# Nanobody substitutions on the helical face of a STAS/SEC14 domain

The target is a STAS/SEC14 domain-containing protein from the Hymenobacteraceae, and the sequence used here may represent a single domain of it. The site is a helical surface that mixes exposed hydrophobic side chains with polar and charged ones, and the binder is a nanobody (VHH).

Target sequence: MNIFHNSFIKLDYEPTTDVLSVNMPTVNVVNMSEVKHTLEIIVEHVRSYDVKRLLVDARKTEIEIDEDIYTAIVSEFSRSLMATRLQKVARIVSSSTVRENVVKKVYGENKLTLEFKNFTDIAPAMEWLVQRER

Starting nanobody: QVQLVESGGGLVQAGASLRLSCAASGSGLDSILALFGWYRQAPGKQRELVAAILAKSGTSNYADSVKGRFTISRDRAKNMVYLQMNSLKPEDTAVYYCNFDGDFFKSGRESWGQGTQVTVSS

Folding the sequences together gives this model.
Amino acid sequence: MNIFHNSFIKLDYEPTTDVLSVNMPTVNVVNMSEVKHTLEIIVEHVRSYDVKRLLVDARKTEIEIDEDIYTAIVSEFSRSLMATRLQKVARIVSSSTVRENVVKKVYGENKLTLEFKNFTDIAPAMEWLVQRER
Amino acid sequence: QVQLVESGGGLVQAGASLRLSCAASGSGLDSILALFGWYRQAPGKQRELVAAILAKSGTSNYADSVKGRFTISRDRAKNMVYLQMNSLKPEDTAVYYCNFDGDFFKSGRESWGQGTQVTVSS
Repeated sequence: MNIFHNSFIKLDYEPTTDVLSVNMPTVNVVNMSEVKHTLEIIVEHVRSYDVKRLLVDARKTEIEIDEDIYTAIVSEFSRSLMATRLQKVARIVSSSTVRENVVKKVYGENKLTLEFKNFTDIAPAMEWLVQRER
Repeated sequence: QVQLVESGGGLVQAGASLRLSCAASGSGLDSILALFGWYRQAPGKQRELVAAILAKSGTSNYADSVKGRFTISRDRAKNMVYLQMNSLKPEDTAVYYCNFDGDFFKSGRESWGQGTQVTVSS
């Protein structure tokens, strides 16, 4: 069910699986204000819908800014998500060694109950997200 | 909050140069994610981004229509942001606005100046 969209993102929420899905835009200096706003919208919807599982589709996302700037963006977003009741984040990527290192570093350093995993396809990402354990 | 005052607009002939200035005051002007921008709006058109610069790193980028002709820069000591506009064309005629976009997850993140008119005659 689509619960938000604008020219940059769509948020789709599935209540039966408690999965919020988003397609992430390309990040560069020209669109950075819009990216910041987009990340705030995602966190606001995670909080207001009490979302437990987030699917981030970054397959078409290009990172056209320096690594330290991107690290700061990912750090603030991760910190904000960890202030919600979110439990799992699945990220779908196409490829990018530098971008992958930044995201892994940020999530490793935050040491919270939030589980994070990268995937290359949507089906295994969804399978992992909805997996019931114990 | 952050306040912005633009200056340097005017009437010039095509091919001329002009330098816009934006005086910034307030807190958070040097955060790693703080961003200054120049936008413009021509009559009957939507406001569009012209150039942007990260406050701390100085990394900048430009709209395709101005790349190679316009340069954004910042003087951190004076809290000034500049737009050097060279090889001006009639289609550059617009009101130019300075913009500041601050840290994540705070209300009142963006601030706008009142604008300065640039008119380029043929």

All structures and binding outcomes here are computational estimates, and none has been measured.

In the starting model, the nanobody's CDR2 and framework residue Leu49 cover target Val29, Val30 and Met32, while CDR1 lies against target Ile69, Ala72 and Ile73. CDR3 meets target Ser33, Lys36 and Glu40 and reaches across to the helix carrying Glu76 and Phe77. Each variant is built on and compared with the reference, meaning the best design so far.

## 1. G108D

In the G108D variant, binding is predicted to be about as strong as in the reference. Neither glycine nor aspartate at this CDR3 position makes a lasting contact with the target, which probably explains the indifference. Elsewhere, binder Asp101 gains a salt bridge to target Lys36, and binder Phe105 loses its contact with target Glu76. The substitution is not kept.

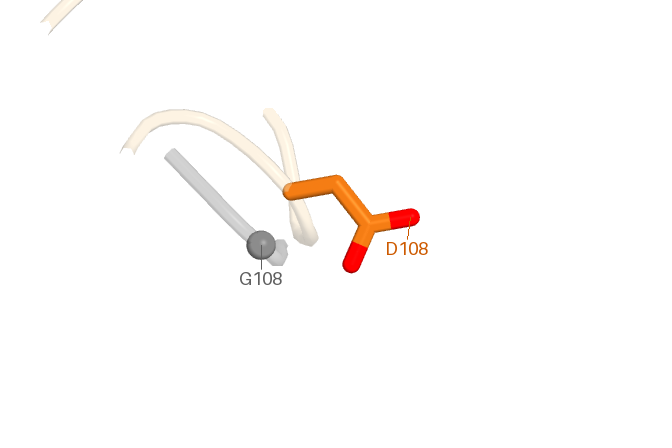
G108D, with the old side chain in gray and the new in orange; target residues, blue in the close-ups, are too distant to appear here. These views use one predicted model apiece and draw its polar contacts as dashes; the description keeps to bonds found in a majority of the models.

## 2. E110S

E110S gives a binder predicted to be on par with the reference. Glu110 in CDR3 only grazes target Ser33, and serine has no persistent partner, so little seems to be at stake in this exchange. The salt bridge from binder Asp101 to target Lys36 appears again without evident benefit, and Glu110 stays.

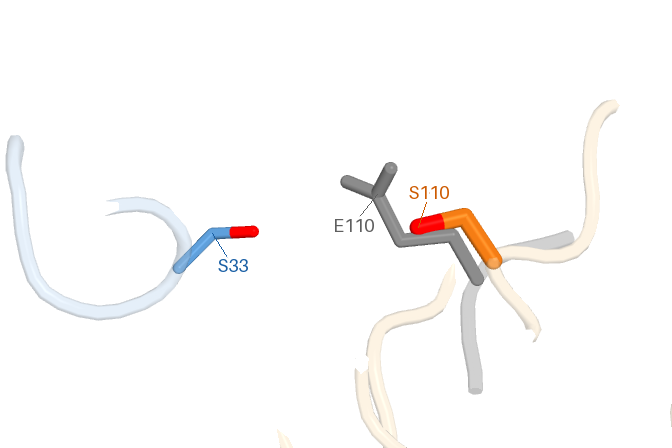
E110S beside target Ser33.

## 3. D101Q

There is reason to expect that D101Q weakens binding. Asp101 in CDR3 rests against target Ser33, hydrogen-bonds to it, and also makes a backbone hydrogen bond to target Lys36. With glutamine, the complex cannot be modelled reliably. A longer, neutral side chain plausibly fits less well beside the serine and the positive lysine, and the reference keeps its aspartate.

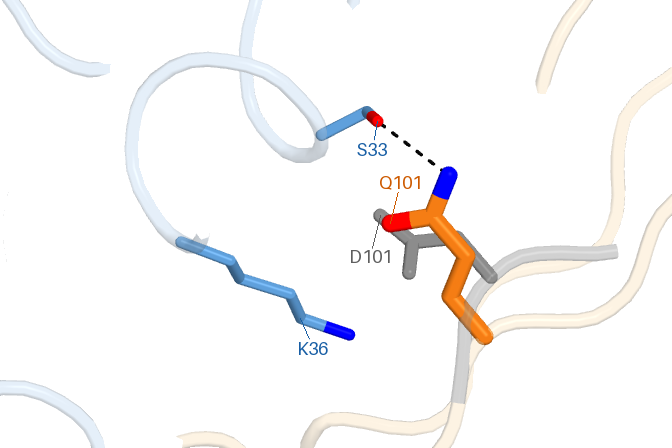
D101Q with target Ser33 and Lys36.

## 4. R109D

Adding R109D is expected to make binding much weaker. Arg109 in CDR3 lies along target Lys36 and forms a salt bridge with target Glu40, whereas the variant has no dependable placement. Aspartate lacks arginine's reach and carries the same charge as the target glutamate, either of which could account for the loss. Arg109 is retained.

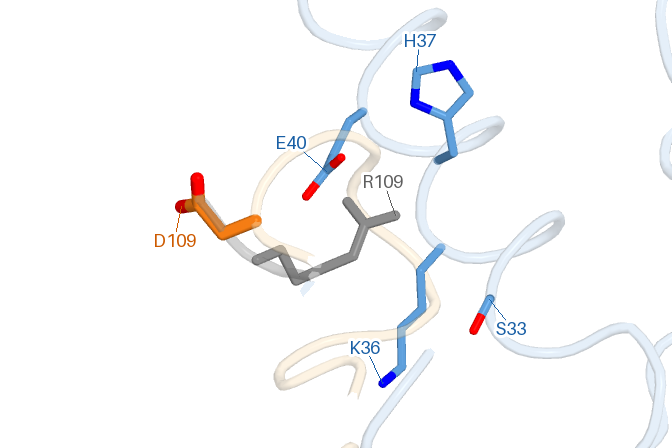
R109D, laid onto the earlier design's pose, with target Ser33, Lys36, His37 and Glu40.

## 5. F105L

With F105L, predicted binding drops sharply. Phe105 in CDR3 sits between the helices, against target Leu39, Glu40, Val43, Glu76, Phe77 and Ser80, and its backbone hydrogen-bonds to Glu40. The leucine variant finds no convincing binding mode and is set aside. Since leucine is also hydrophobic, the size and flat shape of the ring probably matter here.

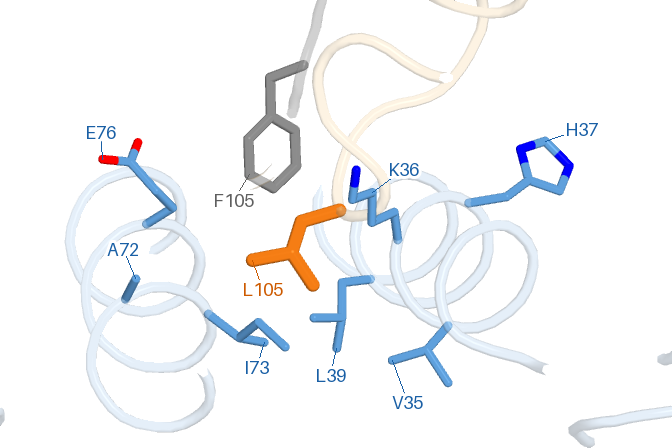
F105L, superposed on the earlier design's pose, with target residues including Lys36, Leu39, Ile73 and Glu76.

## 6. A52V

In the A52V variant, the modelled association is stronger than in the reference. Ala52 in CDR2 hardly reaches target Val29, while valine packs against it, so the added methyl groups appear to fill a gap at this hydrophobic patch. Binder Leu35 also gains contact with target Ser33, and binder Asp101 forms its salt bridge to target Lys36. This variant becomes the reference.

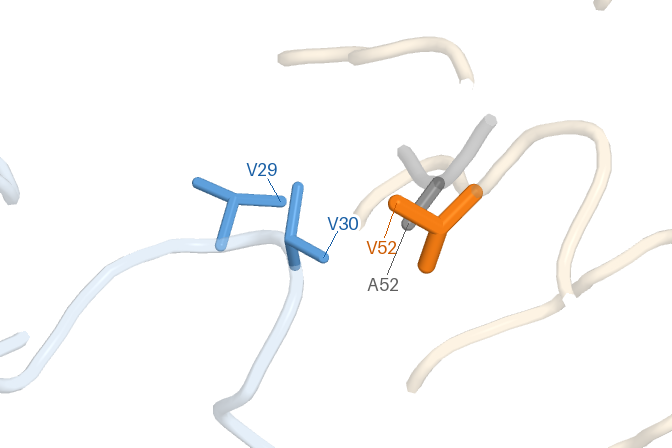
A52V next to target Val29 and Val30.

## 7. N61A and F104V

N61A and F104V together give a binder predicted to be better than the reference. In CDR2, Asn61 touches target Val30, whereas alanine touches Val29. In CDR3, Phe104 contacts target Lys36, Leu39, Ile73 and Glu76; valine keeps Lys36 and Glu76, gives up the others and picks up Glu40.

A small nonpolar residue may suit the target's valines better than an amide does, but neither substitution is tested alone, so the credit cannot be divided. Both are carried forward.

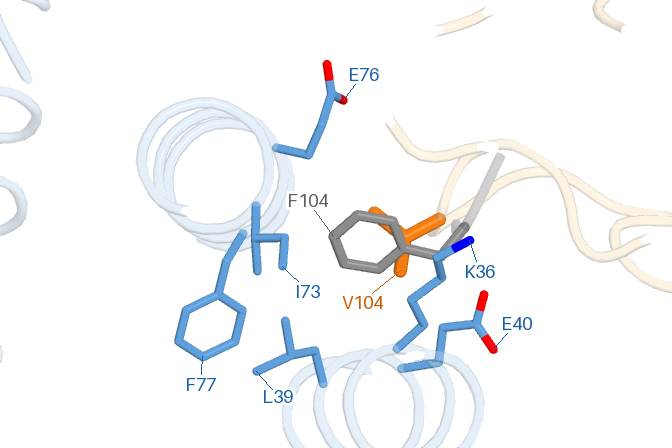
F104V among target Lys36, Leu39, Glu40, Ile73, Glu76 and Phe77.

## 8. L33E

There is reason to expect much weaker binding from L33E. Leu33 in CDR1 lies against target Ala72 and Ile73, with a backbone hydrogen bond to target Lys36. The glutamate variant yields no trustworthy model of the complex. Placing a charge against nonpolar side chains may be costly, at least in this sequence background, and the reference is unchanged.

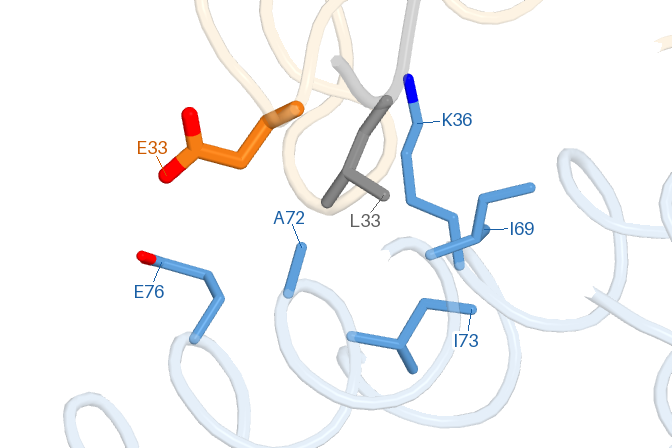
L33E with target Lys36, Ile69, Ala72, Ile73 and Glu76.

## 9. L33P, L35I, F105Y and R109N

Adding L33P, L35I, F105Y and R109N is predicted to weaken binding greatly. In the reference, binder Leu33 contacts target Ala72 and Ile73, and binder Leu35 contacts target Met32. In CDR3, Phe105 lies between the helices and Arg109 pairs with target Glu40.

The variant cannot be placed with confidence and is dropped. Proline and isoleucine could distort CDR1, tyrosine brings a hydroxyl into a close-packed site, and asparagine cannot form a salt bridge, but their separate effects are unknown.

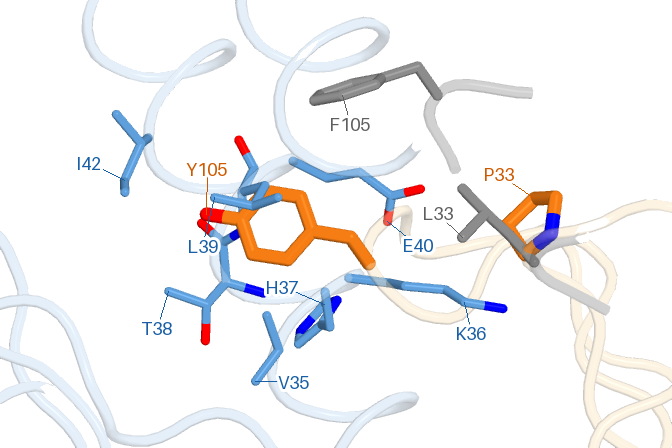
F105Y and L33P, laid onto the earlier design's pose, with target residues including Lys36, Leu39 and Glu40.

## 10. L33E, K56R, K106S and E110R

Given L33E, K56R, K106S and E110R, computed binding rises. Binder Glu110 has no stable contact in the reference, but arginine hydrogen-bonds to target Ser33 and forms a salt bridge with target Glu34. Binder Glu33 keeps the backbone bond to target Lys36 and the contact with Ile73, though it loses Ala72. Position 56 in CDR2 makes no lasting contact either way, and K106S removes a glancing CDR3 contact with target Glu40. Elsewhere, binder Val104 gains target Ile73, and binder Asp101 loses its backbone bond to target Lys36.

Since L33E alone is strongly unfavorable, its companions appear to offset or accommodate it. The new arginine contacts are the most visible explanation, although no variant isolates them. All four substitutions enter the reference.

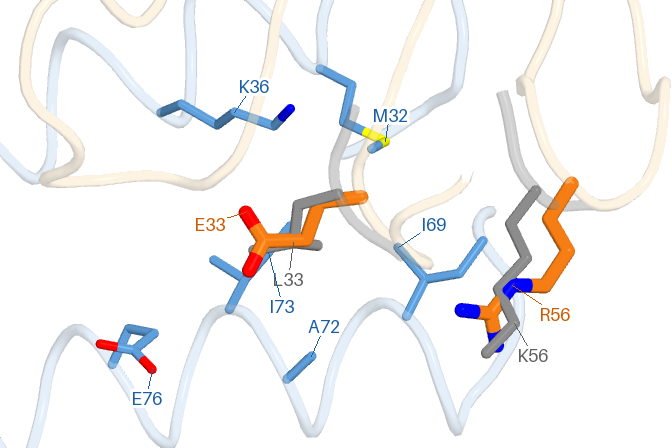
L33E and K56R with target Met32, Lys36, Ile69, Ala72, Ile73 and Glu76.

## 11. G102T

In the G102T variant, predicted binding is far weaker than in the reference. Gly102 in CDR3 makes a backbone hydrogen bond to target Lys36, and with threonine no reliable arrangement emerges. Glycine allows backbone angles that a branched residue resists, so the loop may need it to present that bond. Gly102 stays.

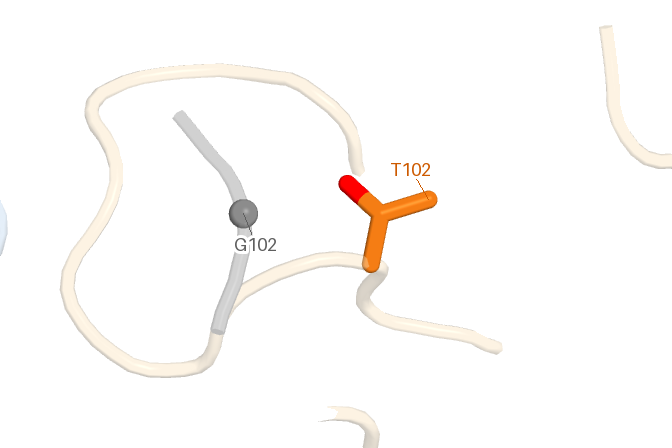
G102T, with no target residue near enough to be drawn.

## 12. L35E and R109M

L35E with R109M gives a binder predicted to be far poorer than the reference. Leu35 in CDR1 contacts target Met32 and Ser33. Glutamate loses Met32 but stays against Ser33, hydrogen-bonds to its backbone and forms a salt bridge with target Lys36. Binder Arg109 bonds to that same backbone, lies along target Lys36 and Glu40 and pairs with the latter, whereas methionine holds none of these contacts.

The nanobody shifts, and its Leu54 leaves target Ile69. The new polar contacts apparently fail to repay what is lost, and neither substitution is kept.

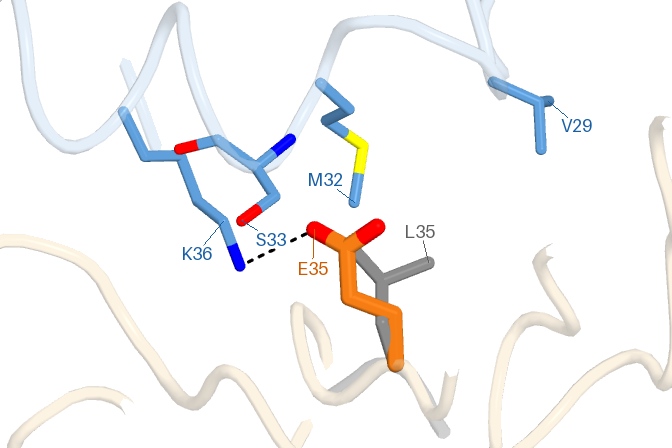
L35E with target Val29, Met32, Ser33 and Lys36.

## 13. V52I, D101L, F105L and R109Y

There is reason to expect that V52I, D101L, F105L and R109Y together weaken binding severely. The model is too uncertain to show how binder Ile52 would meet target Val29, the valine's partner. The CDR3 changes remove the charges that pair with target Lys36 and Glu40, along with the ring between the helices. F105L is already damaging alone in an earlier background, so this result says little about V52I. The reference stands.

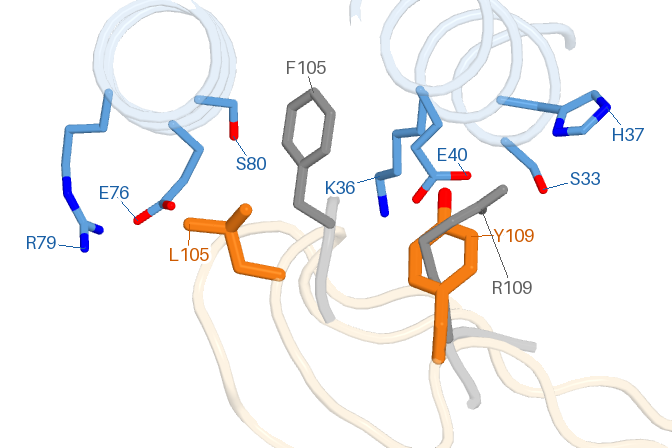
F105L and R109Y, superposed on the earlier design's pose, with target residues including Ser33, Lys36, Glu40 and Glu76.

## 14. I32V and D101N

Adding I32V and D101N is expected to make binding much weaker. Ile32 in CDR1 rests on target Asp68 and Ile69, and valine shortens its reach. Asparagine preserves the size of binder Asp101 and could in principle still bond to target Ser33, but it cannot form the salt bridge to Lys36. With no credible pose to inspect, either loss may contribute, and both substitutions are discarded.

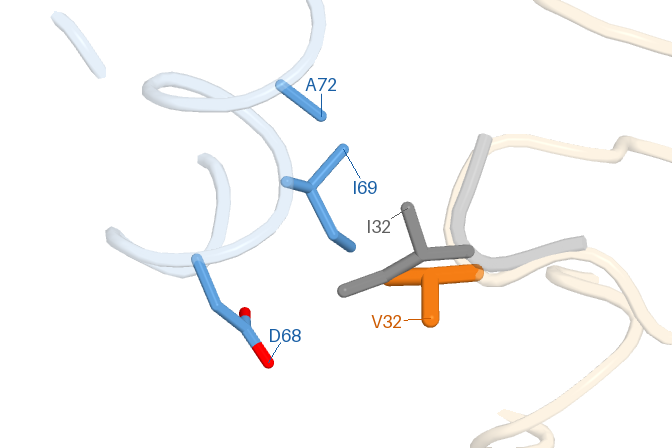
I32V, laid onto the earlier design's pose, with target Asp68, Ile69 and Ala72.

## 15. E33F, A61N, V104F and R109G

With E33F, A61N, V104F and R109G, modelled binding falls steeply. The nanobody moves on the target, with its residue 33 leaving target Lys36 and Ile73 for Ala72, Ser75, Glu76 and Arg79, and its residue 61 leaving target Val29 for Asp66 and Ile69. Binder Phe104 trades target Ile73 for Leu39 and adds a backbone bond to Glu76, while Gly109 in the same loop retains none of the arginine's contacts.

Binder Leu54, Thr59 and Phe105 find new partners, but Ile32 and Leu35 in CDR1 lose old ones. Removing the arginine may help unseat the interface, although the other changes could contribute. The variant is not adopted.

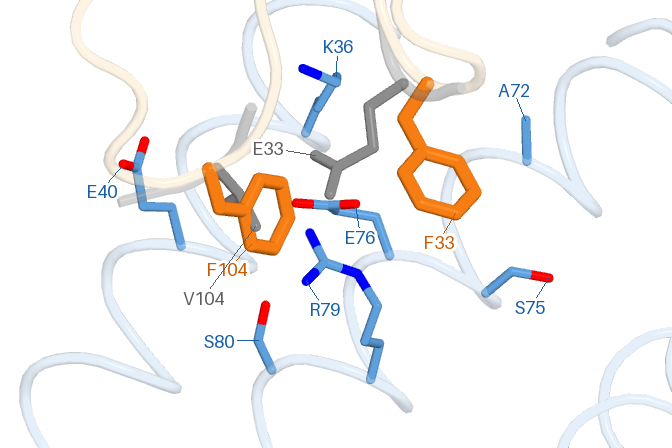
V104F and E33F, with the old binder laid onto the new pose, near target residues including Lys36, Glu40, Glu76 and Arg79.

## 16. L35Y, D101E, R109K and R110I

In the variant with L35Y, D101E, R109K and R110I, binding is computed to be far weaker than in the reference. No well-defined complex results. Tyrosine adds bulk where binder Leu35 meets target Met32 and Ser33, and isoleucine cannot reproduce the bonds from binder Arg110 to target Ser33 and Glu34. D101E and R109K preserve charge but alter reach and hydrogen-bonding geometry near target Lys36 and Glu40. Any of these could matter, and none is kept.

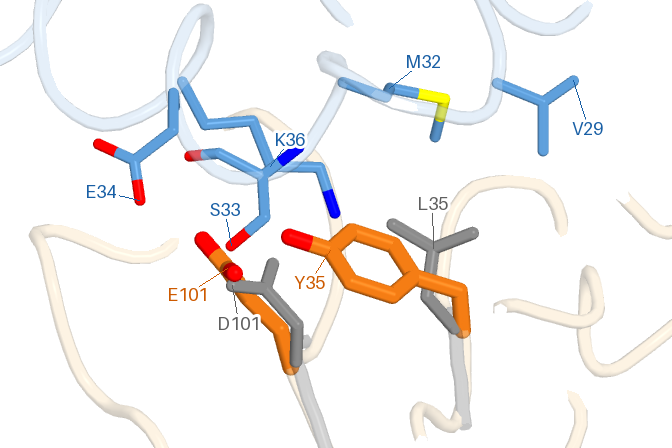
L35Y and D101E, superposed on the earlier design's pose, with target Val29, Met32, Ser33, Glu34 and Lys36.

## What the target asks of a binder

The best design overall is variant 10, which carries L33E, A52V, K56R, N61A, F104V, K106S and E110R. It is predicted to bind far better than the starting nanobody, with a confidently modelled interface.

Final nanobody: QVQLVESGGGLVQAGASLRLSCAASGSGLDSIEALFGWYRQAPGKQRELVAVILARSGTSAYADSVKGRFTISRDRAKNMVYLQMNSLKPEDTAVYYCNFDGDVFSSGRRSWGQGTQVTVSS

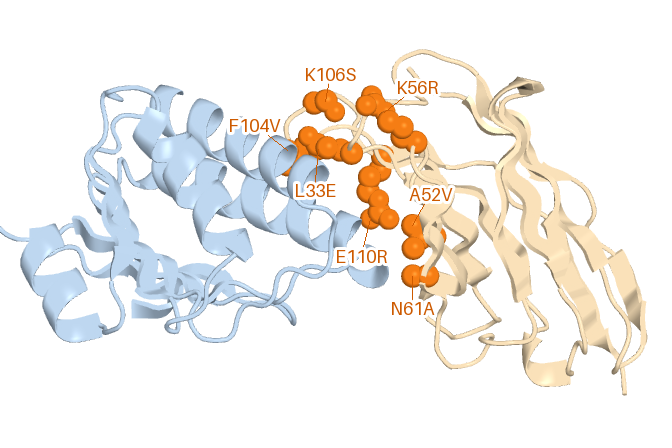
The final complex, with the target in pale blue, the binder in pale orange and the side chains that differ from the start as orange spheres.

The predictions favor a CDR3 that complements the target's charges, with binder Asp101 facing target Lys36, binder Arg109 facing target Glu40, and binder Arg110 facing target Glu34. Each also hydrogen-bonds to target Ser33. The same loop does best with glycine at 102 and a phenylalanine at 105 lying between the helices. Single substitutions support all of these choices except Arg110, which arrives in a group.

Around this core, the models favor aliphatic packing: binder Leu49, Val52, Leu54 and Ala61 over the target's Val29, Val30 and Met32 patch, binder Leu35 beside target Met32, and binder Ile32 on target Ile69. Valine is enough at binder position 104, at least alongside Ala61.

They disfavor shrinking the binder's Phe105 to leucine or putting threonine in place of its Gly102, and every variant that replaces its Asp101 or Arg109 fares worse. Glutamate at binder position 33 is best avoided as a lone change, since the predictions accept it only together with other substitutions.